Researcher: How does a nanobody grip a site that mixes greasy side chains with polar histidines, spread over strands and loops? The target is a CopC domain-containing protein from Beijerinckiaceae.

Target: MKHASLLIAATGLASFLVSTQAFAHAFLNHAEPGVGTIVNASPPELQLTFTEDIVAAFSGASAVTAGGAPVPTGKAVVGPANTLHLRLAHALKPGTYVVSWHVVSVDTHHTQGTYKFTIAP

Starting nanobody: QLQLVESGGGLVQAGGSLRLSCTASGSTAIMGWFRQGPGKEREFVAYISTSDGSTYYADSVKGRFTISRDNAKNTLYLQMNSLKSEDTAVYYCAALVRIGGRRDTVWGKGTRVTVSS

Modeller: All structures and effects here come from computational assessment of the interface, not from experiment. Numbering runs sequentially along each chain, without an antibody scheme. The target's loops offer nonpolar V55, A57, F58 and V106, while its strands carry H102, V104, T108, H110 and Q112. Every replacement is in the binder.

Researcher: Binder A29 rests against target T108, and R103 against target V106. Is the A29D, R103P design worse at binding than the start?

Modeller: No, it is predicted to be better, and becomes the parent sequence. D29 still meets T108, while P103 reaches target V55 as well as V106. Proline's nonpolar ring plausibly suits those valines, though either replacement could be responsible.

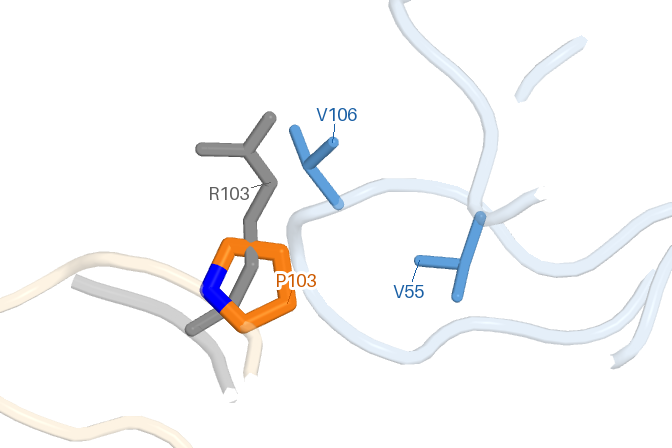
R103P beside target V55 and V106, with the old side chain gray, the new one orange and target residues blue. In every panel, a dashed line is a polar contact in that particular model; only those that persist from model to model count as bonds in the text.

Researcher: Consider I30N, where isoleucine lies against target F58 and V104. Does it raise, lower or preserve binding?

Modeller: It lowers predicted binding, so I30 stays. Asparagine hydrogen-bonds to the backbone of target T108 but leaves both nonpolar partners. That bond apparently cannot repay the lost packing.

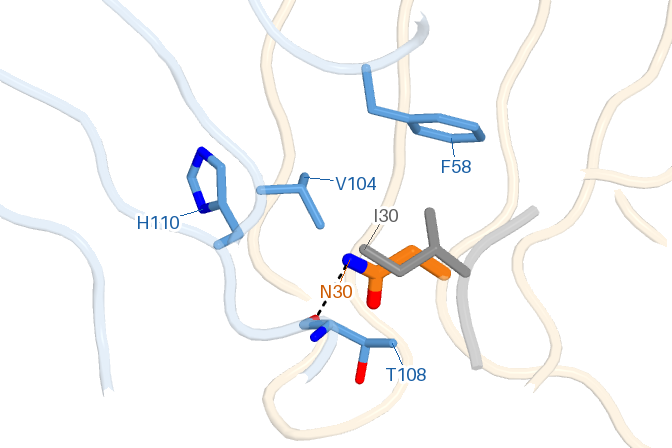
I30N with target F58, V104, T108 and H110.

Researcher: How would I30A with T105S change the interaction? The first shortens that same isoleucine, and T105 only grazes target V55, A57 and F58.

Modeller: They are expected to weaken it, and neither is kept. A30 has no stable partner, S105 brushes A57 and F58, and binder R98 leaves target T108. Despite new contacts elsewhere, losing isoleucine's bulk is the likeliest cost.

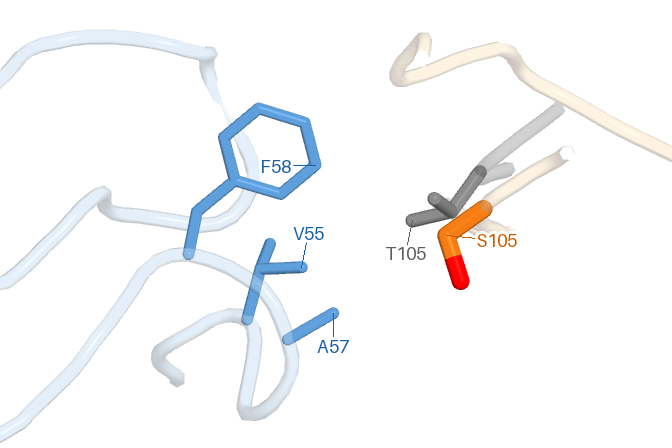
T105S with target V55, A57 and F58.

Researcher: Is I30L with L96M worse than the parent sequence? I30 meets target F58 and V104, and L96 meets target V55, F58 and T108.

Modeller: Yes, it is computed to be worse and is dropped. L30 keeps the same partners, but M96 trades F58 for target V106. Binder R98 and P103 also lose T108 and V55, respectively. Shape seems to matter even among nonpolar side chains.

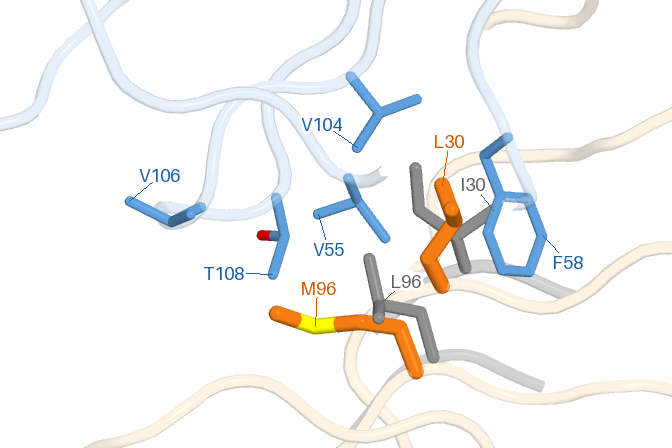
L96M and I30L with target V55, F58, V104, V106 and T108.

Researcher: Consider T105V, at the threonine skimming target V55, A57 and F58. Does binding rise, fall or hold?

Modeller: It roughly holds in the prediction, and T105 stays. Valine settles against F58, while binder P103 loses V55, so gain and loss may cancel.

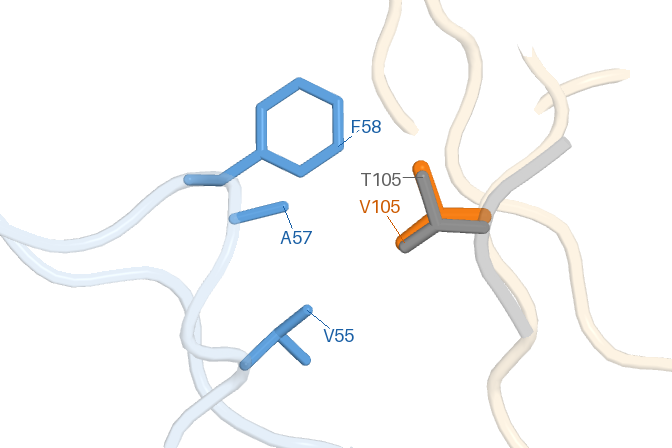
T105V with target V55, A57 and F58.

Researcher: How would L96W, enlarging the leucine against target V55, F58 and T108, change the interaction?

Modeller: It would weaken the modelled interaction, so leucine remains. Tryptophan keeps V55 and F58 and swaps T108 for target V106, while binder P103 loses both valines. The large ring may displace the proline.

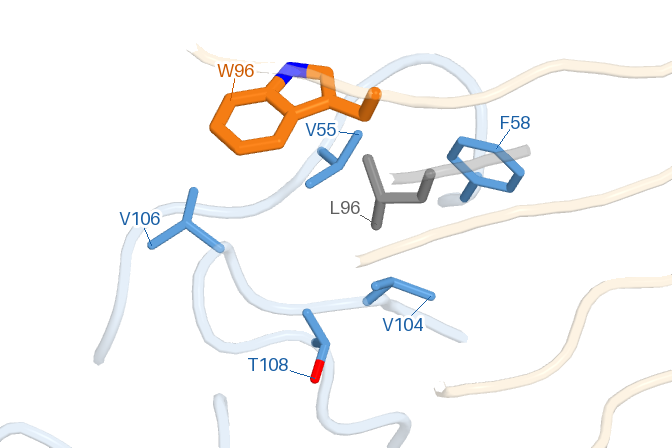
L96W with target V55, F58, V104, V106 and T108.

Researcher: I30 touches target F58 and V104, whereas G32 has no consistent partner. Is the I30R, G32A design a worse binder?

Modeller: Yes, it is predicted to be far worse and is discarded. No reliable arrangement emerges, so there are no contacts to read. A charge on that nonpolar patch is a plausible cause, though the added methyl at 32 could also interfere.

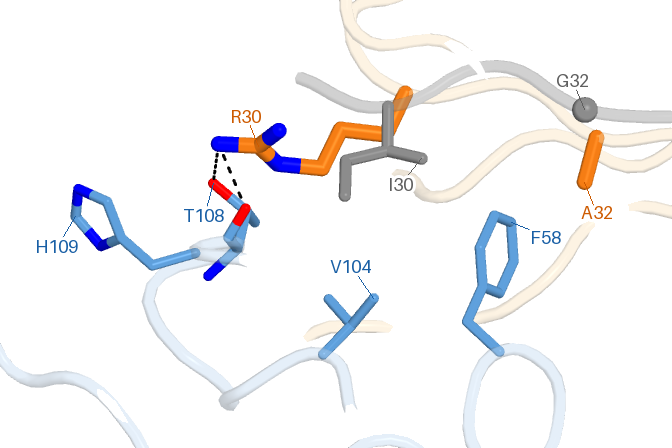
I30R and G32A with target F58, V104, T108 and H109.

Researcher: Consider Y56K with A95Y. Y56 lies against target H102 and Q112, and A95 just reaches target F58. What happens to binding?

Modeller: Predicted binding falls sharply, and the parent sequence stands. The binder's placement is uncertain. Lysine may substitute poorly for the ring, or tyrosine may not fit at 95.

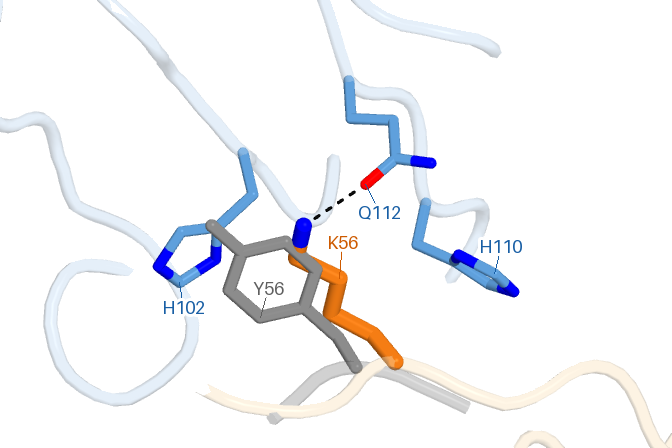
Y56K with target H102, H110 and Q112.

Researcher: How would Y56I with A94Y change things? The same tyrosine by target H102 and Q112 goes, along with an alanine that brushes target F58.

Modeller: They would greatly weaken computed binding, and both are rejected. Again the complex cannot be placed with confidence. This design and the previous one each turn an alanine into tyrosine, which suggests crowding, but both also alter 56.

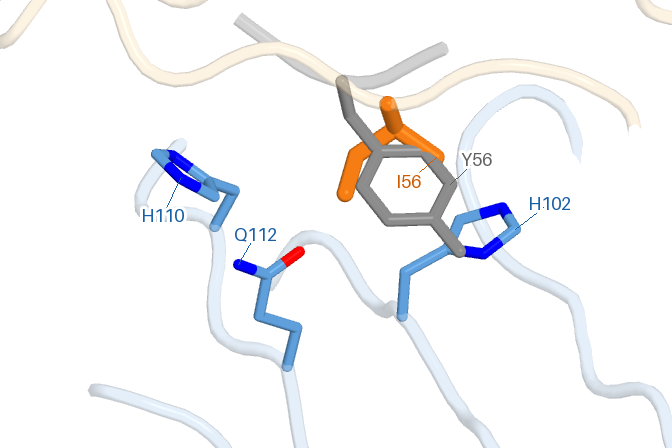
Y56I with target H102, H110 and Q112.

Researcher: Y47 covers target F58, V104 and H110, and R98 leans on target T108. Is Y47N with R98Q worse than the parent sequence?

Modeller: Yes, far worse by prediction, so neither carries forward. Without a trustworthy pose, I can only suspect the loss of the ring, the arginine's contact, or both.

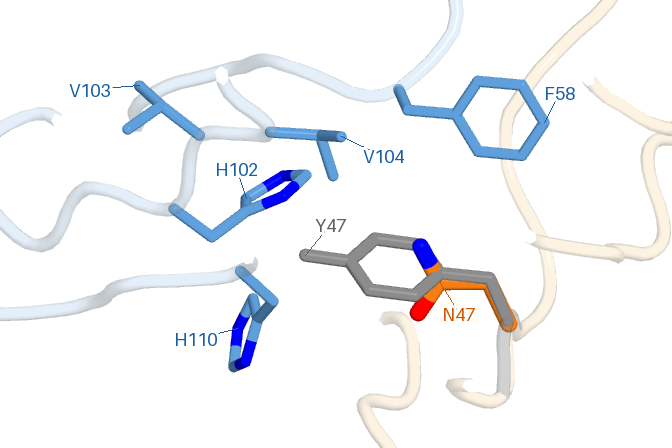
Y47N laid onto the earlier design's pose, with target F58, H102, V104 and H110.

Researcher: Consider Y47N, removing that same ring, now with S54H at a serine that lightly touches target H110. Does this raise, lower or preserve binding?

Modeller: It about preserves predicted binding, and the parent sequence is unchanged. N47 touches target F58 and hydrogen-bonds to H110, H54 grazes H110, and binder I30 gains target T108. Tyrosine thus seems dispensable here. That points toward R98Q in the previous design, unless S54H compensates in this one.

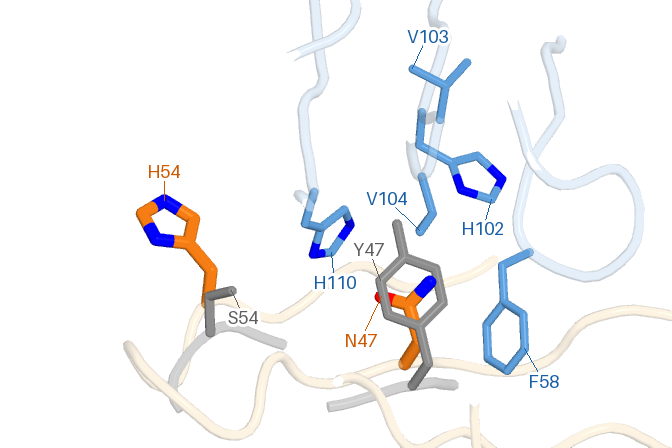
Y47N and S54H with target F58, H102, V104 and H110.

Researcher: How would Y56V alone change the interaction, given the ring's contacts with target H102 and Q112?

Modeller: It is expected to strengthen it, and joins the parent sequence. Valine meets H102 and target H110. Binder Y47 gains contact with H102 and a hydrogen bond to the backbone of target F58, and binder D59 hydrogen-bonds to target S62. The smaller side chain may let this face settle differently.

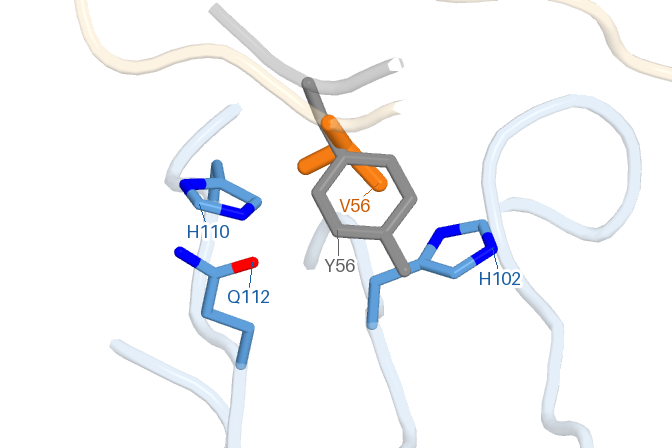
Y56V with target H102, H110 and Q112.

Researcher: S54 now hydrogen-bonds to target H110, and V56 touches target H102 and H110. Is S54N with V56A worse?

Modeller: Yes, modelled binding is weaker, and both are set aside. N54 touches H110 without the hydrogen bond, and A56 reaches only H102. A looser hold on H110 is the likely reason.

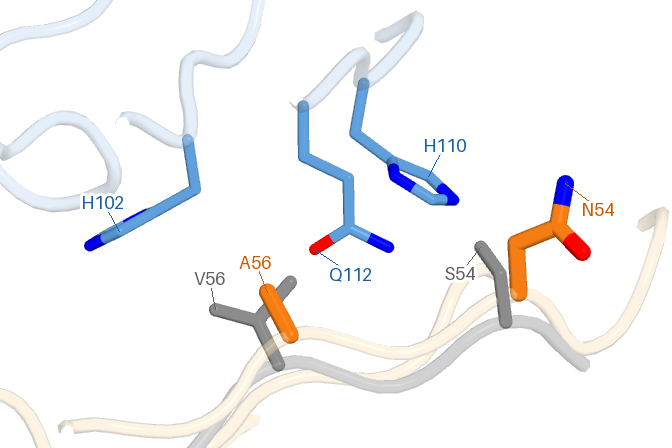
V56A and S54N with target H102, H110 and Q112.

Researcher: Consider T55L with L96I. T55 skims target Q112, and L96 sits against target V55, F58 and T108. Does binding rise, fall or hold?

Modeller: It falls in the prediction, so neither is retained. L55 finds no lasting contact, and I96 loses T108. Leucine's branching may fit better, though T55L could share the blame.

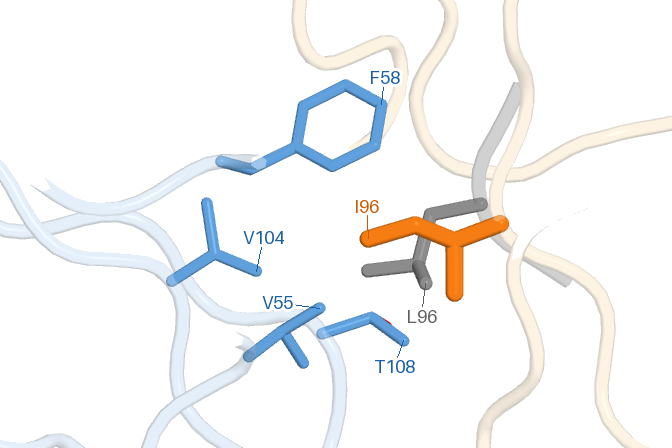
L96I with target V55, F58, V104 and T108.

Researcher: How would D29A with Y47M change the interaction? D29 touches and hydrogen-bonds to target T108. Y47 contacts target F58, H102, V104 and H110, hydrogen-bonding to H102 and the F58 backbone.

Modeller: They would strengthen the computed interaction, giving a new parent sequence. A29 and M47 keep those packing partners without the hydrogen bonds. Nonpolar fit may matter more than those bonds, but neither replacement can be credited alone.

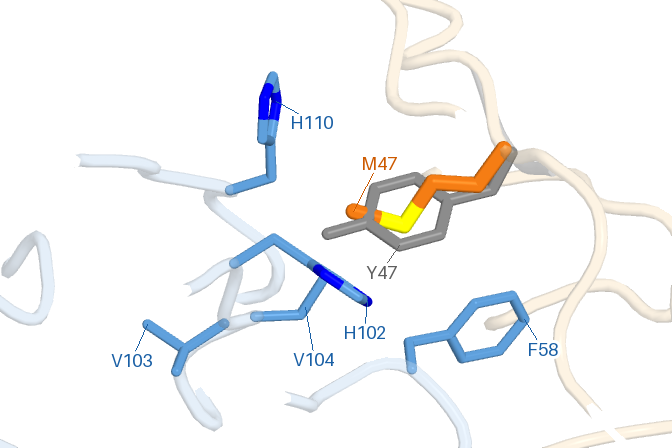
Y47M with target F58, H102, V104 and H110.

Researcher: V56 meets target H102 and H110, while binder G100 has no regular partner. Is V56Y with G100R worse than the parent sequence?

Modeller: No, it is predicted to be better, and both are kept. Y56 returns to H102 and target Q112, binder M47 loses H102, and R100 makes no stable contact. The contacts don't explain the gain. Since valine beat tyrosine earlier, either R100 helps indirectly or the preference at 56 depends on its surroundings.

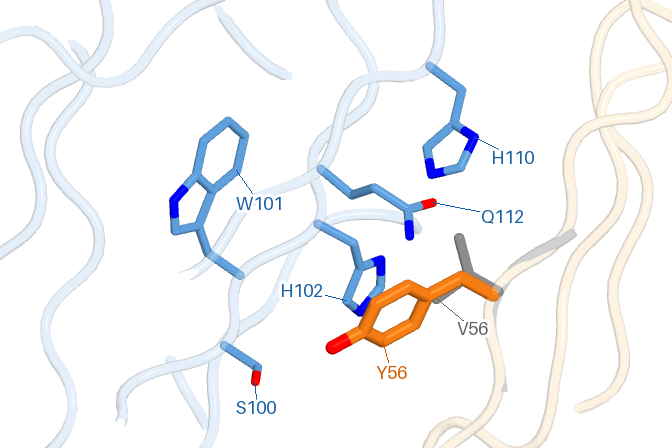
V56Y with target S100, W101, H102, H110 and Q112.

Researcher: Which design is best overall?

Modeller: That one, with a confidently modelled interface and far better predicted binding than the start. Positions 29 and 56 have reverted, leaving Y47M, G100R and R103P.

Final nanobody: QLQLVESGGGLVQAGGSLRLSCTASGSTAIMGWFRQGPGKEREFVAMISTSDGSTYYADSVKGRFTISRDNAKNTLYLQMNSLKSEDTAVYYCAALVRIRGRPDTVWGKGTRVTVSS

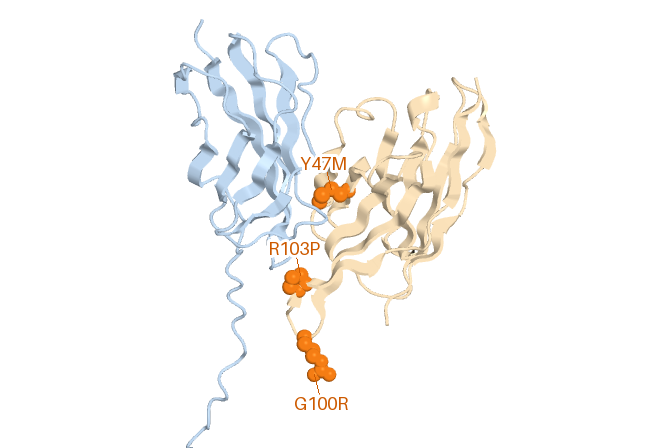
The whole final complex, with the target pale blue, the binder pale orange and side chains that differ from the start as orange spheres.

Researcher: What does this target want from a binder?

Modeller: The predictions favor well-fitted nonpolar side chains around target F58, supplied by binder I30, F34, M47 and L96, with P103 against target V55 and V106. Along the strands, they favor binder F44 and tyrosine or valine at 56, depending on context, against target H102. Binder S54 and D59 add hydrogen bonds to target H110 and S62, and binder A29 and R98 cover target T108.

They argue against a polar or small residue at binder 30 and against reshaping L96. Less certainly, because the replacements come in pairs, they discourage tyrosine at 94 or 95 and replacing R98. Above all, they favor keeping nonpolar packing at 30 over trading it for a hydrogen bond.